Mutations in a nanobody designed against a HEPN domain protein

The target is a HEPN domain-containing protein from the TACK group, or possibly one domain of it: MDLLKRRALSFLEAAKFSLQKGFYDLAAFNAEQAAQIYLKATLLELIGDYPRTYSLIHLLSELKRVDEKLVDGFIRENKRGLHNLEDAYLTSRYFYKSFDREDGEYLIDLAERVISLCEKLRHSMGKI

The starting nanobody, numbered sequentially rather than by an antibody scheme, is: EVQLVESGGGLVQAGGSLRLSCVASGINIEDNMLAWYRQPPGNERDWVATIFGARTYYADSVKGRFTVSRDNAKNTLYLQMNSLEPEDTATYYCWDFFYGIWGQGTLVTVSS

The predicted pose of the binder on its target:
Amino acid sequence: MDLLKRRALSFLEAAKFSLQKGFYDLAAFNAEQAAQIYLKATLLELIGDYPRTYSLIHLLSELKRVDEKLVDGFIRENKRGLHNLEDAYLTSRYFYKSFDREDGEYLIDLAERVISLCEKLRHSMGKI
Amino acid sequence: EVQLVESGGGLVQAGGSLRLSCVASGINIEDNMLAWYRQPPGNERDWVATIFGARTYYADSVKGRFTVSRDNAKNTLYLQMNSLEPEDTATYYCWDFFYGIWGQGTLVTVSS
């Protein structure tokens, strides 16, 4: 079991807990952390390394080596959301920014879609 | 090895105060999302309070009476419980969301 994947999934569970309790800033923060860490874990497993960056789109772009069409399609379809997700760490932590329930739901759903993409790529490579 | 160890529970009269401690080892709690839960006799664990960074969150039933805090130098999570009521009687647990671990719990009994 990959310890980084386990940690990423713990962040996802923390995001869902936060959403349920109405802590939408924590939901956003934890959703970003889940996606970022899972991407890094997937890159480490499938590529052997990952770039030292906070950019979710950069991390996703490195997965094009596995399946360019699938990853390009995902990035194109979700580009604005991915920027919002990658910024959530700082905006949720350092500002009195108001997140609502819809924001938390969207960002958690997007984090789950990033994880699902990673799992599709892992399965196509015969990993599991 | 990652461990959480709770202490500070005991018998207290209604209206009294207690301070619970949760000492962490094998992890740095400063960067973690941590919570207090409680399990009343014969019931499920209920969420009490969460701390992450400078942010704290409380269940409605304890808001204004309980305060969660931490001491990074001692790697310790605290729960200050004031104006205790008999319905606060429970075993109190600390929880680390990122490692997914519980402590063993500390019993608080609030008598009338």

The site is largely helical. On the target, F11, A14, F17, L26, F29 and the loop residue F23 form a hydrophobic surface, accompanied by polar residues such as R7, D25, N30 and R93. The nanobody meets it with all three complementarity-determining regions (CDRs) and with framework W47, which lies against target F17, K21 and F23. All structures and binding outcomes here are computed predictions, not experimental measurements.

The first design makes T50S and F52M in CDR2, where T50 grazes target F17 and L26, and F52 rests on target L26 and F29. The predicted affinity of this variant comes out behind that of the starting nanobody, which remains the current lead. No reliable binding mode emerges. Both mutations may thin the hydrophobic packing, but their effects cannot be separated.

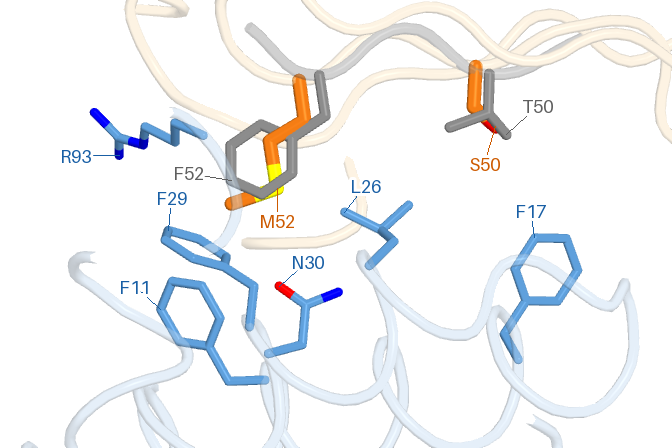
T50S and F52M near target F17, L26 and F29, with old side chains gray, new ones orange and target residues blue. These views use one predicted model apiece and draw its polar contacts as dashes; the text counts only contacts that most of the models share.

The next design pairs F52V with G53M, replacing the ring on target L26 and F29 and a glycine with no stable contact. Of the two, the current lead and the variant, the better predicted binder is the variant, and both mutations are kept. V52 touches only target F29, while M53 reaches F29, Y89 and R93. Binder M33 and F97 leave target F17. The methionine may more than replace the lost packing, though neither mutation is tested alone.

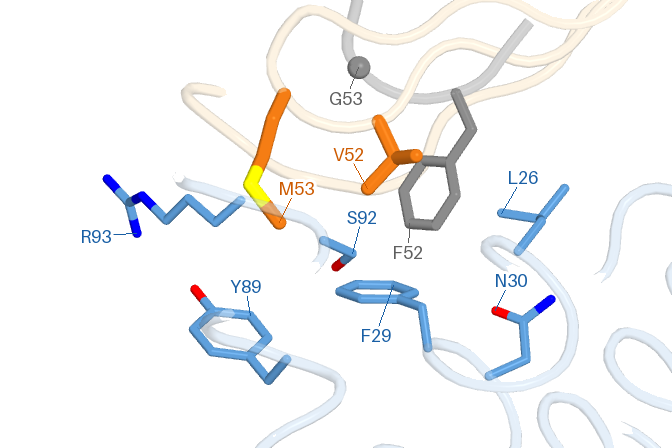
F52V and G53M with target L26, F29, Y89 and R93.

In CDR3, F97E and F98V replace one ring lying on target A14 and another on target F11; the backbone at binder position 98 also hydrogen-bonds to target R7. Predicted binding by the variant trails far behind that of the current lead, with no dependable placement on the target. Introducing a charge and stripping aromatic surface probably suit this nonpolar patch poorly.

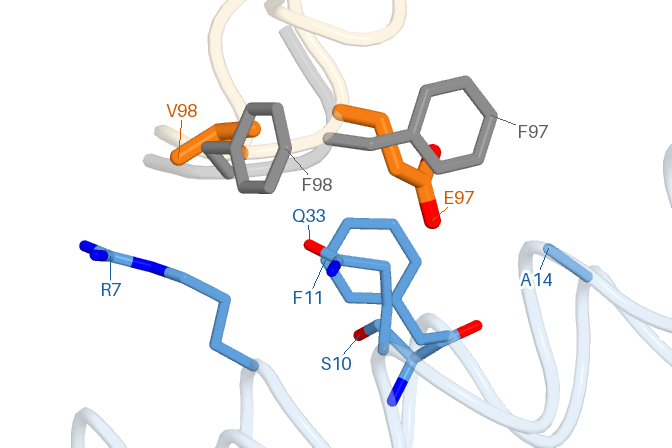
F97E and F98V with target R7, F11 and A14.

V52L and F98I alter the valine on target F29 and the ring on target F11. Within the binder, these mutations increase predicted affinity, and both enter the current lead. L52 spans target L26 and F29, while I98 lies against target R7 and F11 and forms a backbone hydrogen bond to S10. Binder M33 and F97 regain target F17. A closer aliphatic fit is plausible at either position.

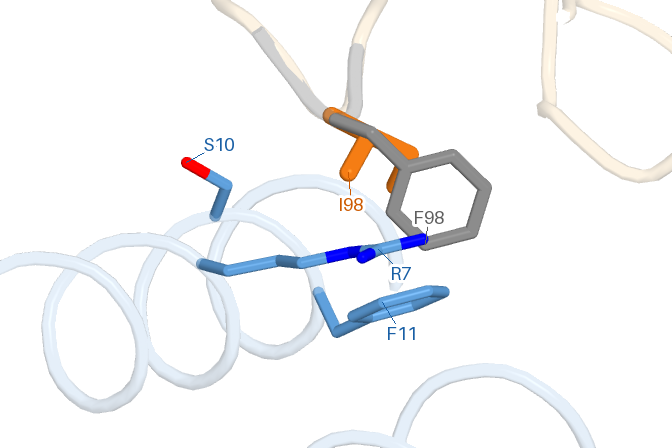
F98I with target R7, S10 and F11, the old binder superimposed on the new pose.

A54G and Y57Q both fall in CDR2. A54 only brushes target F95, whereas Y57 covers target F23 and L26 and hydrogen-bonds to D25. The variant's predicted affinity comes out far behind the current lead's, and its position on the target is uncertain. Losing the tyrosine ring is the likelier cause, although glycine could also loosen the loop.

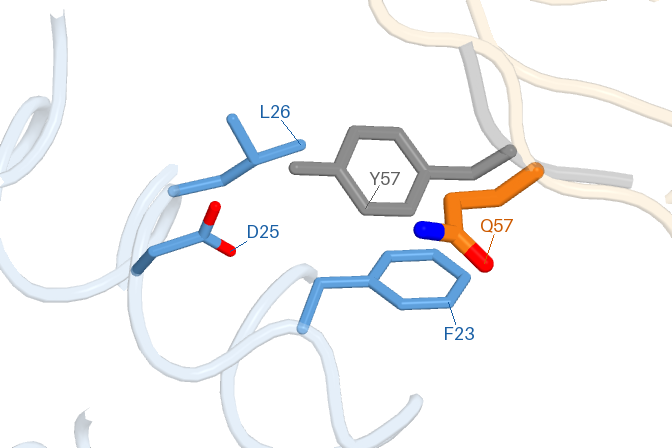
Y57Q with target F23, D25 and L26.

F97P replaces the CDR3 ring that contacts target A14 and F17. Of the two, the current lead is predicted to be much the better binder, and the variant finds no convincing pose. Proline removes the aromatic surface and restricts the backbone, which may also disturb neighboring I98.

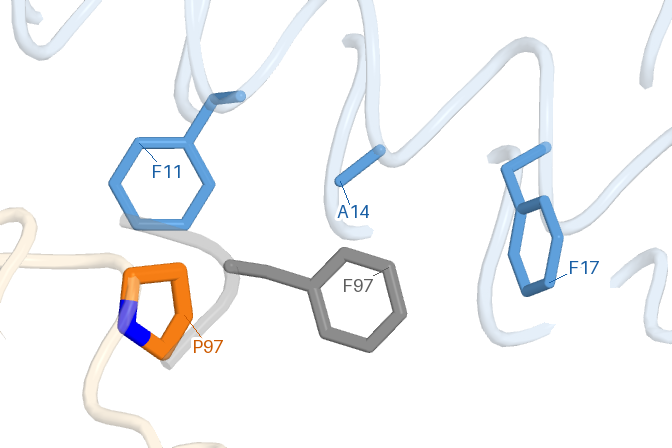
F97P with target F11, A14 and F17.

M53G removes the side chain resting on target F29. Predicted binding trails that of the current lead by a wide margin, and the complex is poorly defined. The methionine presumably supplies packing or steadies CDR2. The starting nanobody also has glycine here, so the need for a side chain may depend on its neighbors, including position 52.

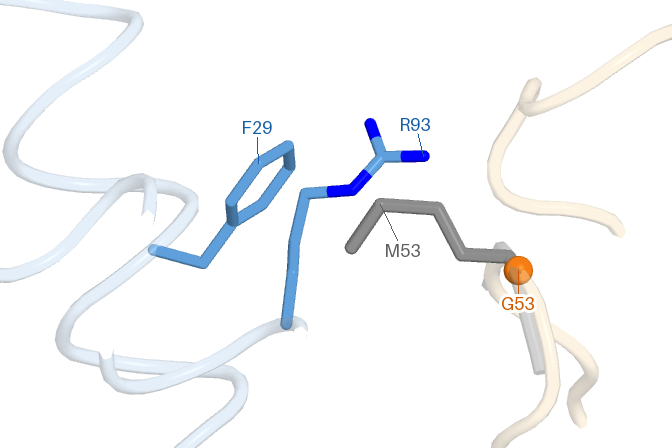
M53G with target F29 and R93.

L52M and Y57F change the leucine on target L26 and F29 and the tyrosine on target F23, L26 and D25. Together they greatly decrease predicted affinity relative to the current lead. M52 and F57 keep the hydrophobic partners, but the hydrogen bond to target D25 disappears with the hydroxyl. That loss may contribute, as may the flexibility of methionine.

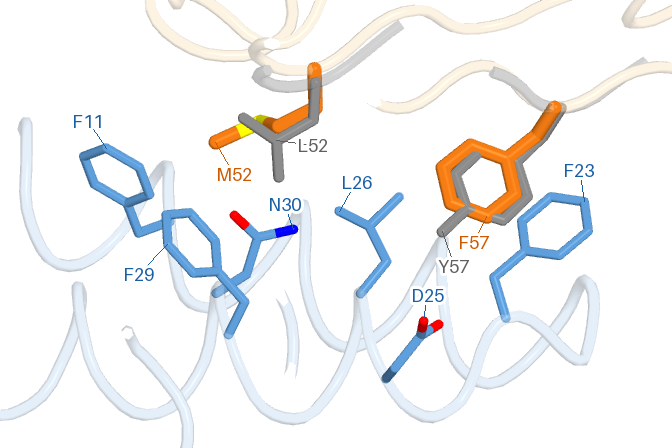
L52M and Y57F with target F23, D25, L26 and F29.

Another design combines L52M with Y57I, replacing the same leucine and tyrosine. Set against the current lead, its predicted affinity comes out far behind. M52 adds target N30 to its contacts, but I57 retains only target F23, and binder R55 loses its hydrogen bond to the backbone of target S92. Isoleucine seems unable to span the tyrosine's site, although M52 could share responsibility.

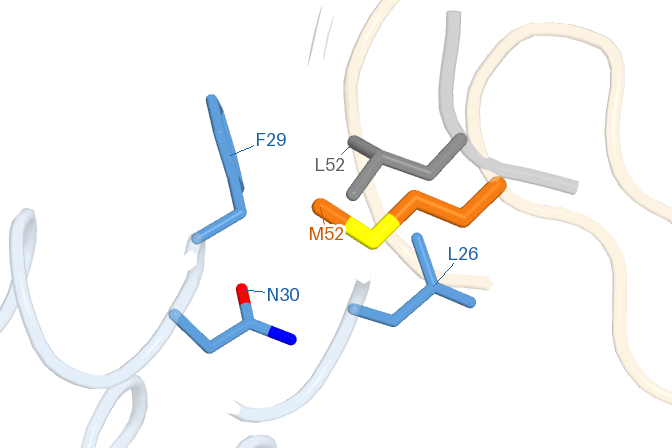
L52M with target L26, F29 and N30.

M33Q changes a CDR1 methionine that lies against target F17 and L26. Of the two, the better predicted binder is the variant, which becomes the current lead. Q33 hydrogen-bonds to target N30, and binder D31 gains a salt bridge to target R93. Binder F97 shifts from target F17 to F11, and M53 leaves target F29. Pairing amide with amide probably suits this polar spot better than methionine does.

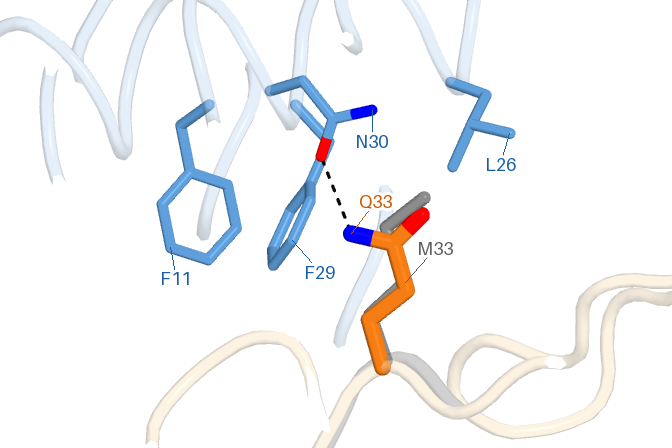
M33Q with target L26, F29 and N30, the old binder superimposed on the new pose.

Q33P then replaces the glutamine bonded to target N30. The variant's predicted binding falls far short of the current lead's, and no credible complex is obtained. Proline cannot make that hydrogen bond. Because methionine still allows a defined complex without it, backbone distortion is probably involved too.

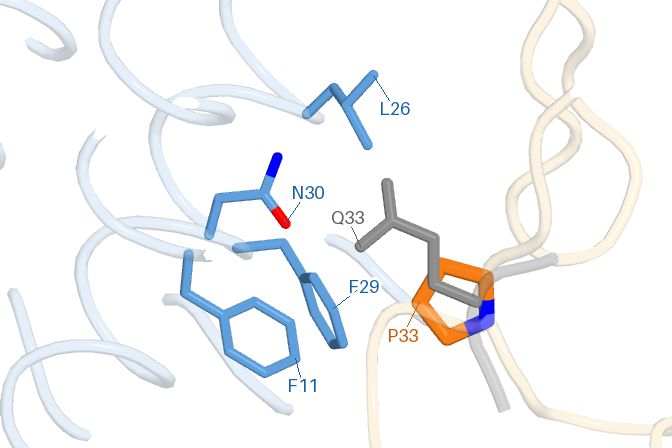
Q33P with target L26, F29 and N30.

F97N and Y99W alter the ring on target F11 and A14 and a residue whose backbone hydrogen-bonds to target R7. The pair sharply decreases predicted affinity compared with the current lead and leaves the pose unresolved. Asparagine is a poor match for a hydrophobic patch, but the bulk of tryptophan may also interfere.

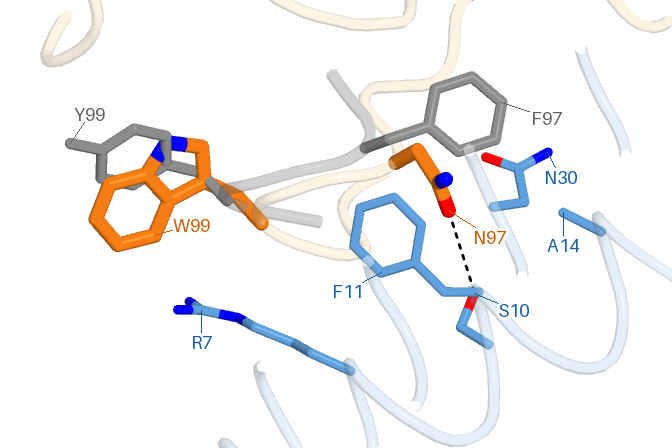
F97N and Y99W with target R7, F11 and A14.

D31G removes the CDR1 carboxylate paired with target R93. Predicted affinity comes out about even with that of the current lead, which is retained. G31 hardly reaches the arginine, and binder I98 loses target F11. The salt bridge appears to contribute little, perhaps because water competes for both charges.

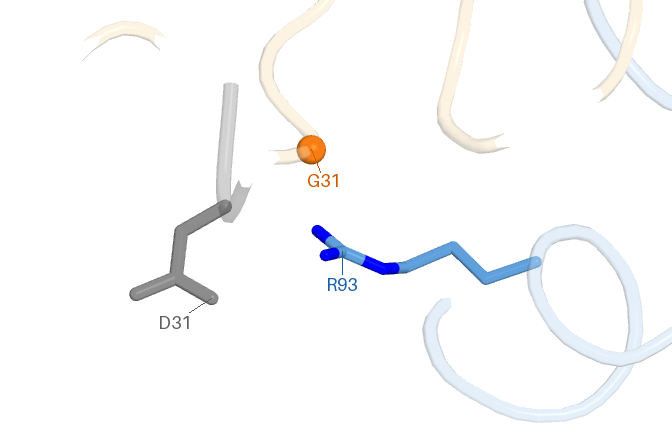
D31G with target R93.

Y57F, now on its own, takes the hydroxyl from the residue contacting target F23, D25 and L26. Of the two, the current lead is the better predicted binder. The ring stays on target F23 and L26, but contact with D25 is lost, as is the backbone bond from binder Y99 to target R7. The hydroxyl thus seems to add something that the ring alone cannot.

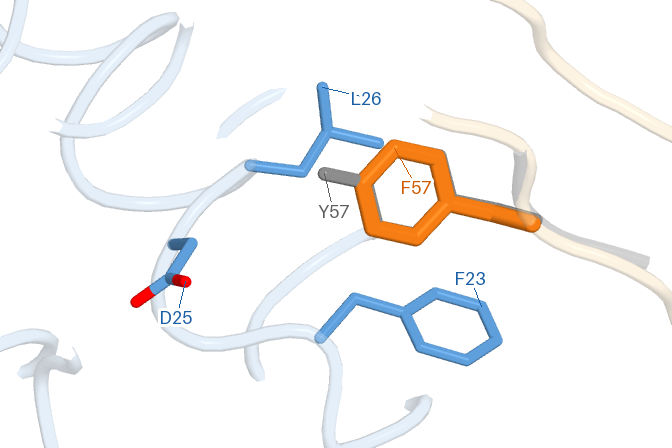
Y57F with target F23, D25 and L26.

L52Y enlarges the side chain on target L26 and F29. Predicted binding trails far behind that of the current lead. Y52 nevertheless keeps both partners, adds target S92 and R93, and hydrogen-bonds to the R93 backbone, while binder I98 leaves target F11. The local contacts do not explain the decline; the larger residue may shift the binder's seating.

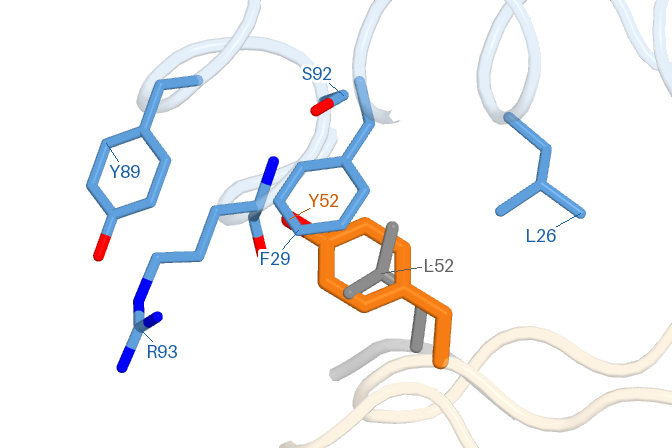
L52Y with target L26, F29, S92 and R93.

L52I replaces the same leucine, on target L26 and F29, with its isomer. This greatly decreases predicted affinity relative to the current lead. I52 touches only target F29, and binder Y99 loses its bond to target R7. Branching nearer the backbone may limit reach, as with the earlier valine, although valine's presence in an improved design leaves the size of the drop unexplained.

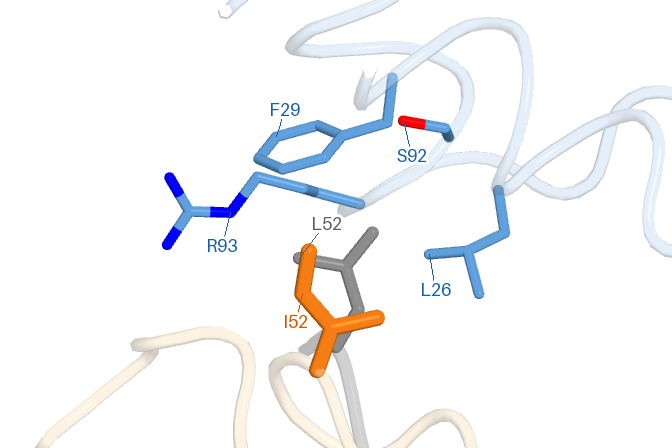
L52I with target L26 and F29.

F97Y adds a hydroxyl to the ring on target F11 and A14. The variant's predicted affinity comes out roughly even, so the current lead stands. Y97 keeps both partners, though the backbone bond from binder I98 to target R7 is lost. The ring appears to be what matters, with the hydroxyl merely tolerated.

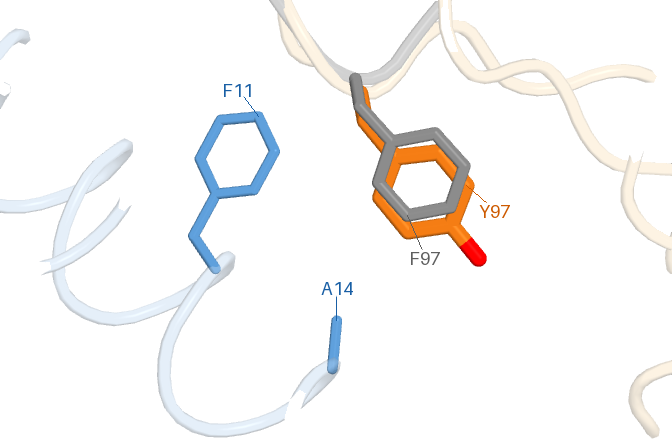
F97Y with target F11 and A14.

Y57E puts a carboxylate in place of the tyrosine on target F23, D25 and L26. Of the two, the current lead is predicted to bind far better, and the variant has no trustworthy pose. Glutamate gives up the ring's packing and would probably be repelled by target D25.

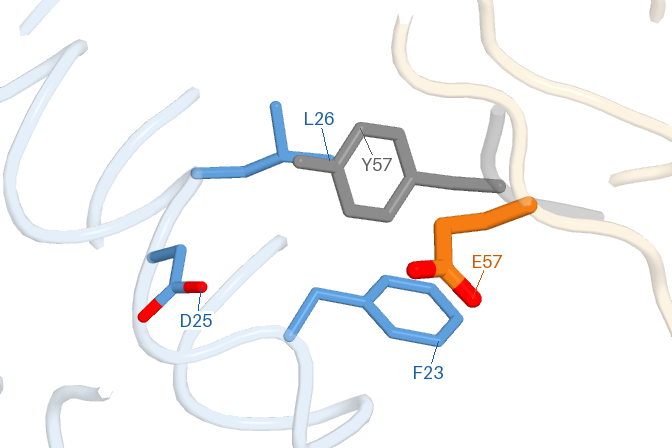
Y57E with target F23, D25 and L26.

D31E and L52Y change the aspartate paired with target R93 and the leucine on target L26 and F29. Predicted binding falls well below that of the current lead. E31 preserves the salt bridge and Y52 keeps both partners, but binder Y99 loses its bond to target R7. L52Y alone causes a large predicted decline, so it is the likelier source.

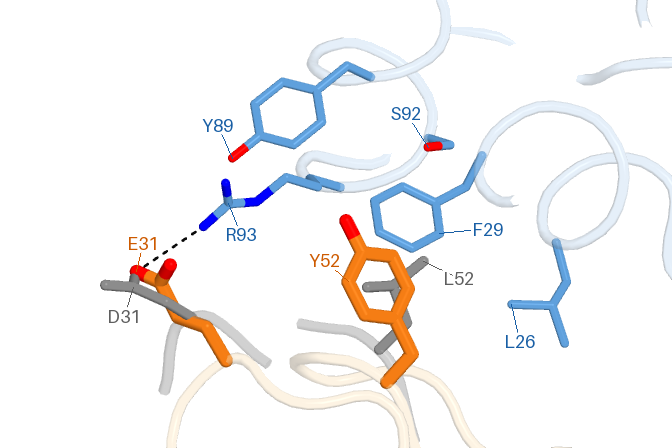
D31E and L52Y with target L26, F29 and R93.

The best design overall carries M33Q, F52L, G53M and F98I. It has a confidently modelled interface and is predicted to bind far better than the starting nanobody. Its sequence is: EVQLVESGGGLVQAGGSLRLSCVASGINIEDNQLAWYRQPPGNERDWVATILMARTYYADSVKGRFTVSRDNAKNTLYLQMNSLEPEDTATYYCWDFIYGIWGQGTLVTVSS

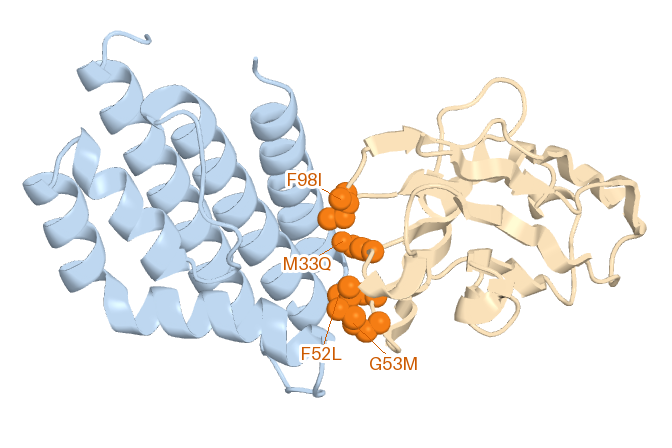
The final complex, with the target pale blue, the binder pale orange and side chains that differ from the start as orange spheres.

Against this target, the predictions favor closely fitted hydrophobic side chains with a few well-placed hydrogen bonds. In CDR2, they favor leucine at position 52 across target L26 and F29, methionine rather than glycine at 53, finally resting on target R93, and tyrosine at 57, with its ring on target F23 and L26 and its hydroxyl at D25. In CDR1, glutamine at 33 suits target N30, whereas the charge at 31 appears dispensable. In CDR3, position 97 favors phenylalanine or tyrosine over target F11 and A14. Binder I98 also covers target F11, though its benefit is never isolated, and the backbones of I98 and Y99 bond to target R7. Binder W47, on target F17 and F23, and R55, paired with target D25, complete the interface but are untested.

The predictions disfavor proline at binder positions 33 and 97, tyrosine or isoleucine at 52, and every replacement tried at 57, notably an acid beside target D25. Designs with methionine at 52 or a nonaromatic polar residue at 97 also fare poorly, though always alongside another mutation. Additional contacts alone do not ensure better predicted binding.